Mutating a nanobody against AlgF

Our target is the alginate biosynthesis protein AlgF from Azotobacter vinelandii: AGDAALYEAVAPKGSTFVRLYNASNQEVSANVGSINLEDVSPLSSSGFEYLPAGQYSARVGSQNLPVNLSAEHYYTLVTQSGAAPLLVEEPAFKSKQKALLRVQNLSDKPLTLKTADGKTEVVKSVEPKGRGDREINPVKANLALFDGERKVADLKPISLARGEVVCLYVTGTANQLNPVWVKPPVKE

Our starting nanobody, numbered sequentially along its chain, is: EVQLVESGGGLVQPGRSLTLSCAASGFTISDYLVGWYRQAPGKQRELVAAIIGENLFYADSVKGRFTISRDNAKNSIYLQMNSLRPEDTALYYCAADKNSGKPDYWGQGTQVTVSS

The two are predicted to dock like this:
Amino acid sequence: AGDAALYEAVAPKGSTFVRLYNASNQEVSANVGSINLEDVSPLSSSGFEYLPAGQYSARVGSQNLPVNLSAEHYYTLVTQSGAAPLLVEEPAFKSKQKALLRVQNLSDKPLTLKTADGKTEVVKSVEPKGRGDREINPVKANLALFDGERKVADLKPISLARGEVVCLYVTGTANQLNPVWVKPPVKE
Amino acid sequence: EVQLVESGGGLVQPGRSLTLSCAASGFTISDYLVGWYRQAPGKQRELVAAIIGENLFYADSVKGRFTISRDNAKNSIYLQMNSLRPEDTALYYCAADKNSGKPDYWGQGTQVTVSS
Repeated sequence: AGDAALYEAVAPKGSTFVRLYNASNQEVSANVGSINLEDVSPLSSSGFEYLPAGQYSARVGSQNLPVNLSAEHYYTLVTQSGAAPLLVEEPAFKSKQKALLRVQNLSDKPLTLKTADGKTEVVKSVEPKGRGDREINPVKANLALFDGERKVADLKPISLARGEVVCLYVTGTANQLNPVWVKPPVKE
Repeated sequence: EVQLVESGGGLVQPGRSLTLSCAASGFTISDYLVGWYRQAPGKQRELVAAIIGENLFYADSVKGRFTISRDNAKNSIYLQMNSLRPEDTALYYCAADKNSGKPDYWGQGTQVTVSS
């Protein structure tokens, strides 16, 4: 089963799912309703926690963010140094045969995900504040980010297994992009 | 046994340079997100520099003055600190994280004191 199916099997029907991605340089905690996402290190993500769908005032570090969390949806709270926290929706992926490669572009430039040699476009250009998805067969891949024809970041090699969602969160600016691969935790 | 061991700290005058070293044993540092944190008295610990795959992260307060590097053959990372300022005074830690939401391993720290 895909990653979403595993979380849904544990959570009551009508639940919403939230995690924290910390793109700042200090440890951050968040609180949303009944859940706590504690002590998340810089450039790291918590796992998803579930809670009833509804409206909340999420506390992210010292800041508050009003959120409306829909049932059966997945969200990532994102914090960055010097910026207000963001809520990013990640559509569920339920394939048992394919993997999903996702780019969340929270930088200030359009970015294309290509093979590291630049020959094959994998995820089409993603505008700032946008998301790009590509369903692919399970694969091991060496990928890089491009601004047009210019390579702007080499990425850590990844493996994608059946049902897996692997998301590249890109924060920062043109002078220092901070691309980080974020996966849901594997049970076991 | 897994260890991270920092060295190279000391007392220096403002404007001078130091190089910190961090030697890893019991694991391969190239498989981890590795970086340098610091904690000044009364302050929250902060990430100063990190290597994320092939990409480098620097905190705004040190960008342009500090350089992180990795030597895979020596299983070590380094922090070259130039143009040191009194506000760089802190206990500096090496840390390694394999994508668990918090570092898996920490060193014991090496003190850097920048004072006239």

Every structure and every effect on binding here is a computational prediction, and none has been measured.

Step 1. We begin with G53Y, F57L, Y58N and N99M. In the binder, Gly53 grazes target Lys156, Phe57 rests on target Asn25 and Leu43, Tyr58's backbone hydrogen-bonds to target Gln176, and Asn99 has no steady partner. Evaluated together, these mutations hurt predicted binding badly. The variant cannot be placed reliably, so its contacts offer no explanation. The starting design remains our parent sequence.

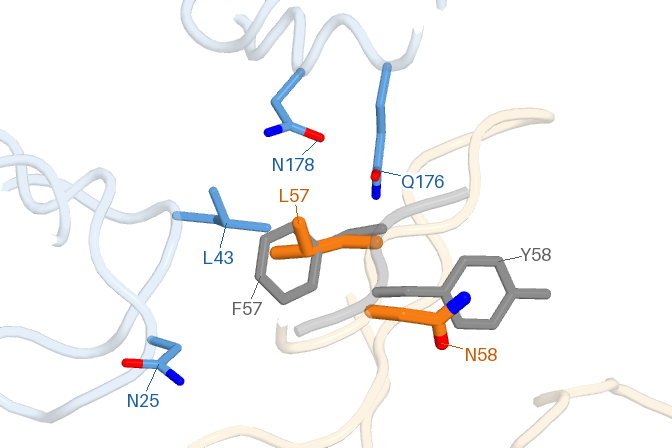
Close-up of F57L and Y58N, with old side chains gray, new ones orange, and target Asn25, Leu43, Gln176 and Asn178 blue. The close-ups each come from a single predicted structure, whose polar contacts are dashed; a bond that most other predictions lack is treated as absent in the text.

Step 2. Next come Y32E, N55V, A59T and N99L. Binder Asn55 hydrogen-bonds to target Asp154's backbone and touches target Pro179, Ala59 brushes target Asn25, and the other two lack steady contacts. The variant is predicted to bind far less strongly than the parent sequence. Val55 keeps only the proline contact, Thr59 bonds to target Asn25, and Leu99 reaches target Lys183. Binder Leu47 and Gly101 lose backbone hydrogen bonds, which may outweigh those gains.

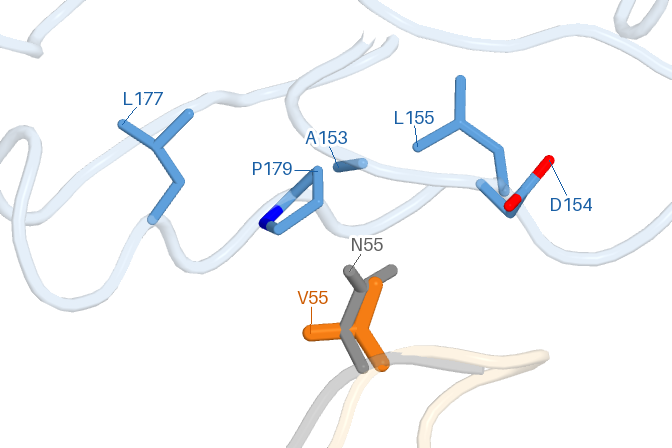
Close-up of N55V with target Ala153, Asp154 and Pro179.

Step 3. L56Q changes a CDR2 leucine that only skims target Gln176 and Asn178. Modelled against the target, it gives a slight loss in affinity and is dropped. Glutamine stays just as peripheral, but binder Tyr37 and Asn55 lose their packing against target Pro42 and Pro179, a possible source of the cost.

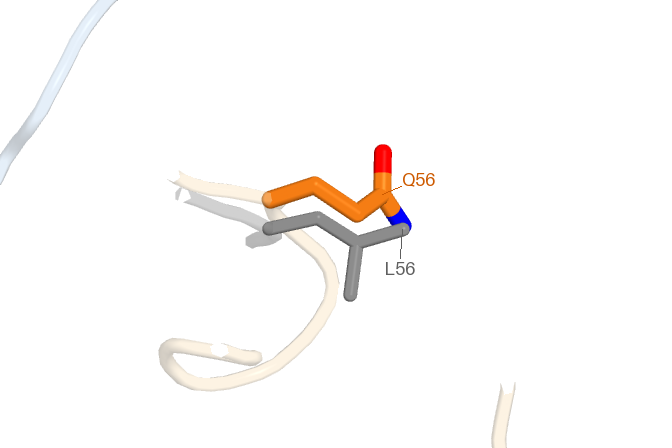
Close-up of L56Q, with no target residue near enough to draw.

Step 4. G101L alters a CDR3 glycine whose backbone hydrogen-bonds to target Ser41. When we evaluate it, predicted binding suffers greatly, and no reliable placement emerges. Presumably this close backbone approach leaves no room for leucine, or needs a conformation that glycine adopts more easily.

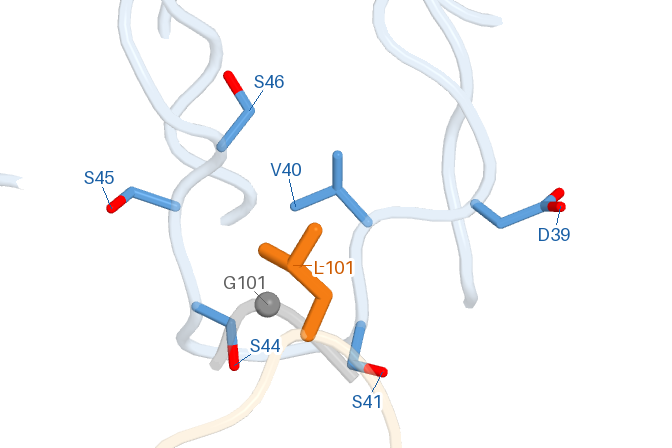
Close-up of G101L with target Asp39, Ser41, Ser44 and Ser45.

Step 5. D31Y replaces a CDR1 aspartate in faint contact with target Lys156. This variant is expected to bind much more weakly than the parent sequence. Tyrosine keeps that faint contact, so the contacts do not explain the drop. Losing a negative charge near the lysine is one possibility.

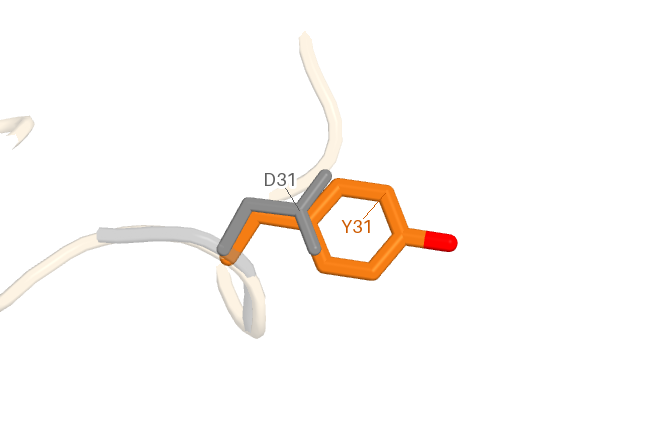
Close-up of D31Y, with no target residue within drawing distance.

Step 6. K102A shortens a CDR3 lysine that lightly touches target Asp39 and Ser41. The computed result is a loss in affinity. Alanine brushes target Ser41 and Ser44 but no longer the aspartate, and binder Gly101 loses a hydrogen bond. The lysine's charge may help hold this loop near the acidic side chain.

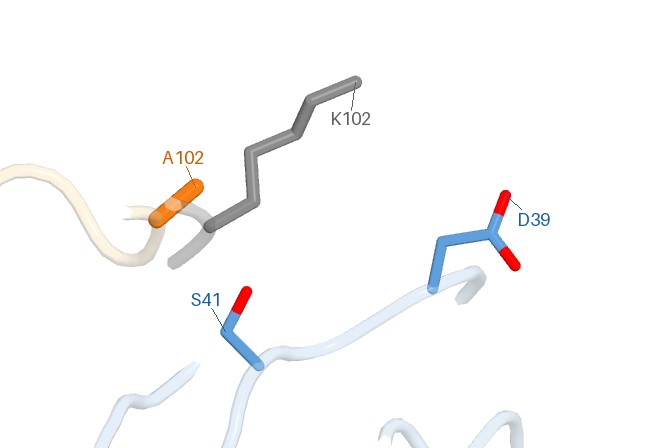
Close-up of K102A with target Asp39 and Ser41.

Step 7. Now take E54Y, F57Q, Y58N and P103N. Binder Glu54 leans on target Asp154, Phe57 on target Asn25 and Leu43, Tyr58's backbone bonds to target Gln176, and Pro103 grazes target Ser41. The combination hurts predicted binding. Tyr54 reaches target Leu155 and Pro157, while Gln57 and Asn103 form new hydrogen bonds. However, position 57 leaves target Leu43, and binder Leu47 and Gly101 lose backbone bonds, perhaps a poor exchange.

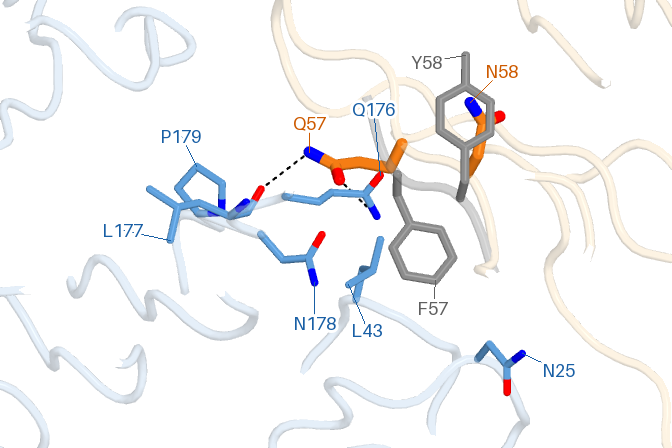
Close-up of F57Q and Y58N with target Asn25, Leu43, Gln176 and Leu177.

Step 8. Here we have L56T, F57Y, N99G and S100T. Binder Leu56 skims target Gln176 and Asn178, Phe57 covers target Asn25 and Leu43, and the CDR3 pair has no steady partner. The variant is modelled as binding far less strongly than the parent sequence. The nanobody shifts, with Gly99 bonding to target Lys183's backbone while framework Glu46 and Leu47 lose bonds to target Asn25. That disrupted anchor is a plausible cause.

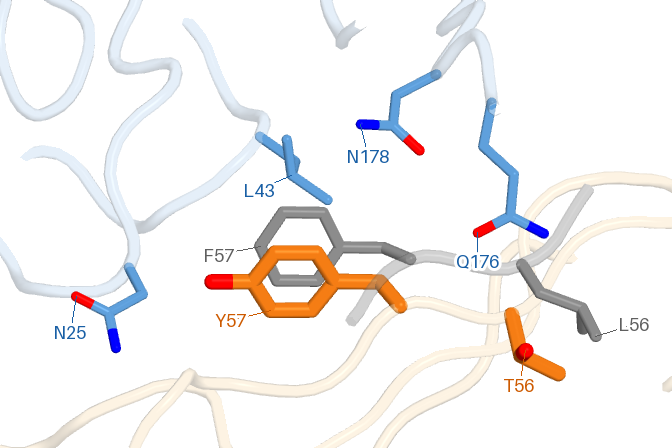
Close-up of F57Y and L56T with target Asn25, Leu43, Gln176 and Asn178.

Step 9. D31E lengthens the binder aspartate lying just within reach of target Lys156. Computed affinity is essentially unchanged, so we keep aspartate. The backbones of binder Glu31 and Tyr32 now bond to that lysine, while binder Gly101 loses a bond. Set beside D31Y, this suggests that the position prefers an acid or dislikes a bulky ring.

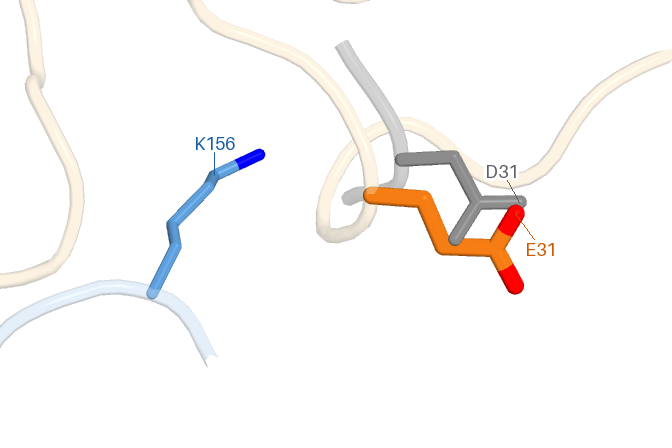
Close-up of D31E with target Lys156.

Step 10. F57Y and D97N change the ring lying on target Asn25 and Leu43 and an aspartate grazing target Ser44. Together they help predicted binding, and this variant becomes the parent sequence. Tyr57 stays on target Leu43, Asn97 remains peripheral, and binder Gly101 gains a backbone bond with target Ser45. CDR3 may sit better, though neither mutation can take the credit alone.

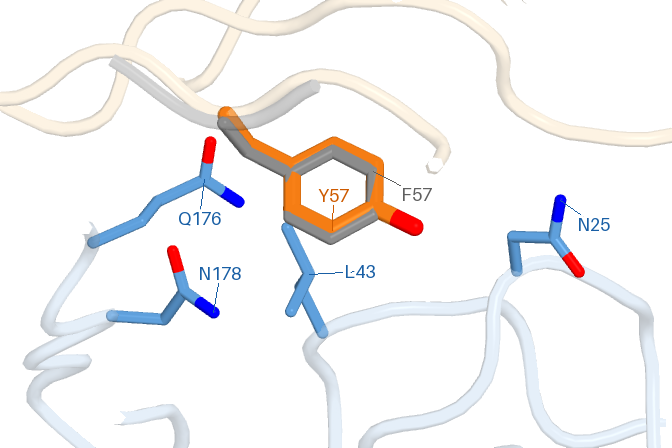
Close-up of F57Y with target Asn25, Leu43, Gln176 and Asn178.

Step 11. L56H returns to the binder leucine at the fringe of target Gln176 and Asn178. The variant is predicted to bind about as strongly as the parent sequence, which we retain. Histidine makes the same light contacts, and elsewhere gains and losses appear to cancel. Position 56 probably contributes little directly.

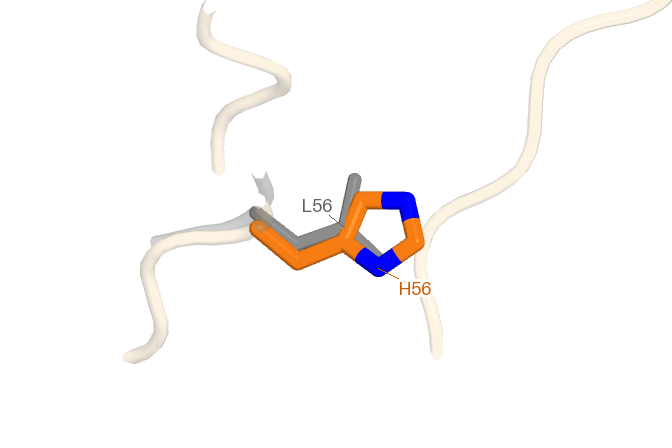
Close-up of L56H, with no target residue close enough to show.

Step 12. Consider D31Y, E54Y, Y57H and N97L. Binder Asp31 now bonds through its backbone to target Lys156, Glu54 and Tyr57 rest on target Asp154 and Leu43, and Asn97 brushes target Ser44. The modelled result is a large loss in affinity. Tyr54, His57 and Leu97 all add contacts, yet framework bonds to target Asn25 and a CDR3 backbone bond to target Ser41 disappear. Those losses may matter, as may D31Y, which is costly alone.

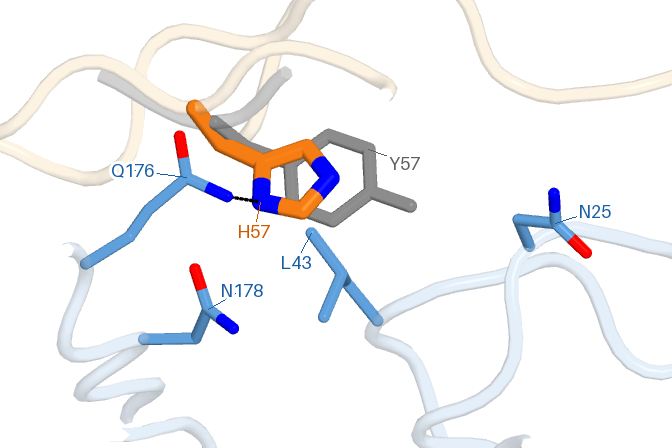
Close-up of Y57H with target Asn25, Leu43, Gln176 and Asn178.

Step 13. P103V replaces the CDR3 proline that just reaches target Ser41. Evaluated alone, it helps predicted binding and joins the parent sequence. Val103's backbone now hydrogen-bonds to that serine, while binder Gly101 gives up a bond to it. Proline has no backbone NH, so restoring that donor, or freeing the loop from the ring, is the likely benefit.

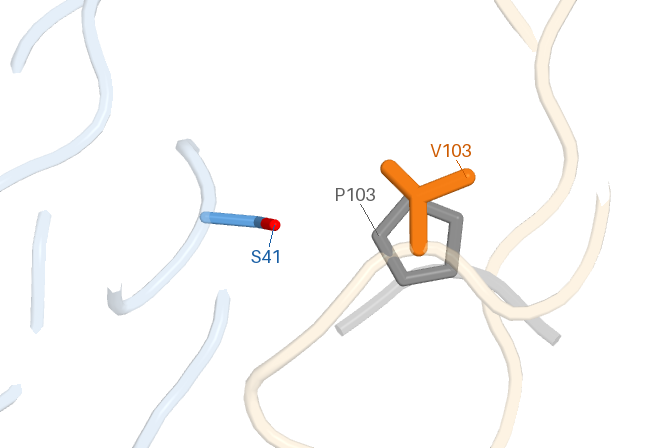
Close-up of P103V with target Ser41.

Step 14. With L33I and N55V, we change a CDR1 leucine now resting on target Leu43 and the asparagine that bonds to target Asp154's backbone beside target Pro179. The variant is expected to bind less strongly than the parent sequence. Ile33 has no steady contact, Val55 touches only the proline, and binder Leu47 and Ile52 lose packing. The hydrophobic center seems to loosen while a hydrogen bond goes missing.

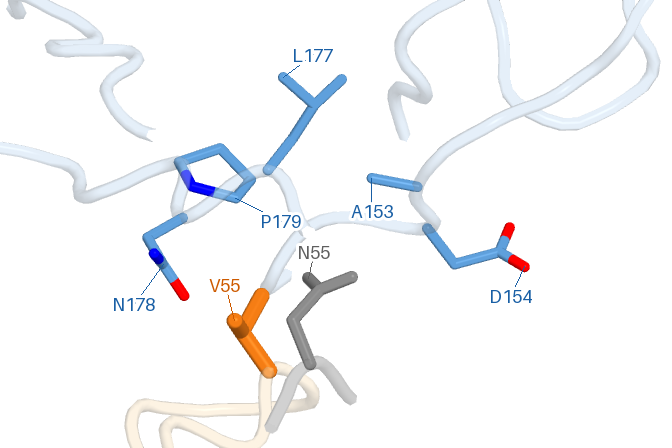
Close-up of N55V with target Ala153, Asp154, Asn178 and Pro179.

Step 15. Next are E54G, N55V, N99G and S100H. Binder Glu54 and Asn55 engage target Asp154, the latter also touching target Pro179, while Asn99 and Ser100 graze target Lys183 and Ser45. We see a slight gain in computed affinity and carry all four forward. Gly54 and Gly99 bond backbone to backbone with target Asp154 and Ser45, Val55 nestles against target Ala153 and Pro179, and His100 makes only light contacts. Gly54 may replace the bond that valine cannot make, although no variant isolates this.

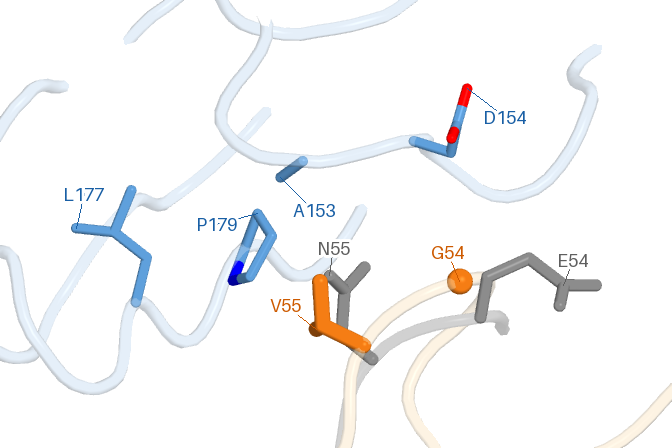
Close-up of N55V and E54G with target Ala153, Asp154 and Pro179.

Step 16. G99N and H100V alter the glycine bonded to target Ser45 and the histidine skimming target Ser44, Ser45 and Pro185. This pair hurts predicted binding. Asn99 keeps the backbone bond and adds contacts with target Leu43 and Val180, and Val100 meets target Pro185. But binder Ile52 leaves target Val180, and binder Lys102 loses its bonds to the backbone of target Glu38 and Asp39. The new contacts may displace more useful ones.

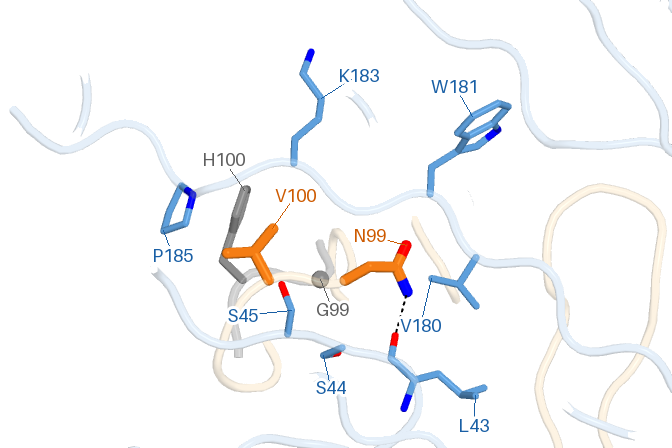
Close-up of G99N and H100V with target Leu43, Ser45, Val180 and Pro185.

Step 17. L33I, now alone, changes the binder leucine lying against target Leu43. The variant is predicted to bind about as strongly as the parent sequence, so leucine stays. Isoleucine preserves the contact here, suggesting that the loss in step 14 depends on N55V or on the surrounding sequence.

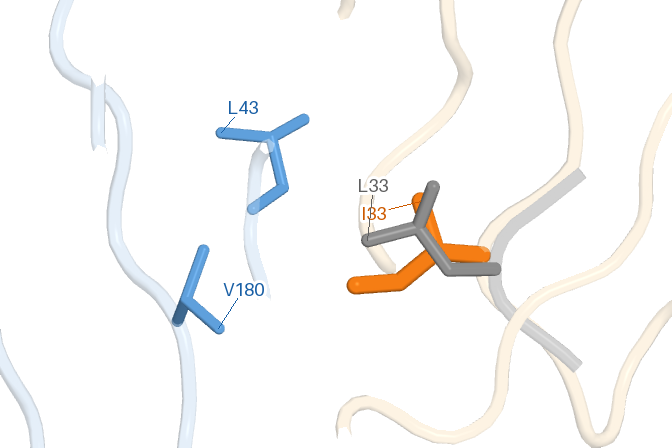
Close-up of L33I with target Leu43 and Val180.

The best design comes from step 15 and is predicted to bind far better than the start. It carries E54G, N55V, F57Y, D97N, N99G, S100H and P103V: EVQLVESGGGLVQPGRSLTLSCAASGFTISDYLVGWYRQAPGKQRELVAAIIGGVLYYADSVKGRFTISRDNAKNSIYLQMNSLRPEDTALYYCAANKGHGKVDYWGQGTQVTVSS

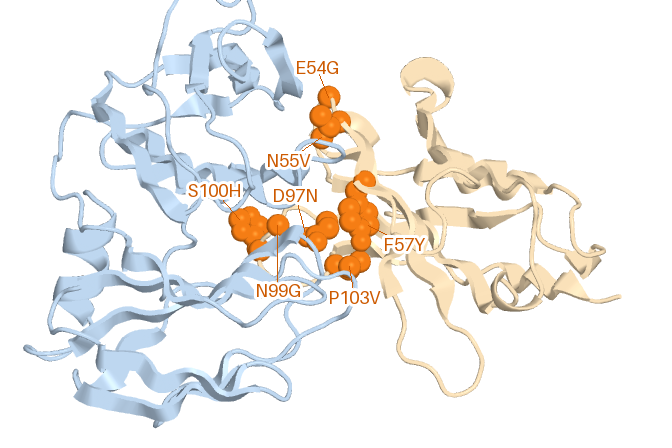
The whole final complex, with the target pale blue, the binder pale orange, and side chains that differ from the start as orange spheres.

So what does AlgF want from a binder? The predictions favor a hydrophobic center around target Pro42, Leu43 and Val180, supplied by aliphatic binder side chains at 33, 47 and 52 and aromatic ones at 37 and 57. Beside it, framework Gln44, Glu46 and the Leu47 backbone hydrogen-bond to the target loop from Asn25 to Glu27.

Around that center, they favor close backbone contact. Binder glycines at 99 and 101 and valine in place of proline at 103 let CDR3 meet target Ser41 and Ser45. Binder Gly54 meets target Asp154, with a small hydrophobic neighbor at 55 against target Ala153 and Pro179, a pairing supported only as part of a larger set. They also favor keeping an acid at binder position 31 near target Lys156, and lysine at 102 near target Glu38 and Asp39.

The predictions argue against bulk at binder position 101, tyrosine at 31, and combinations that add contacts at the expense of the framework's hydrogen bonds to target Asn25 or the packing at the center.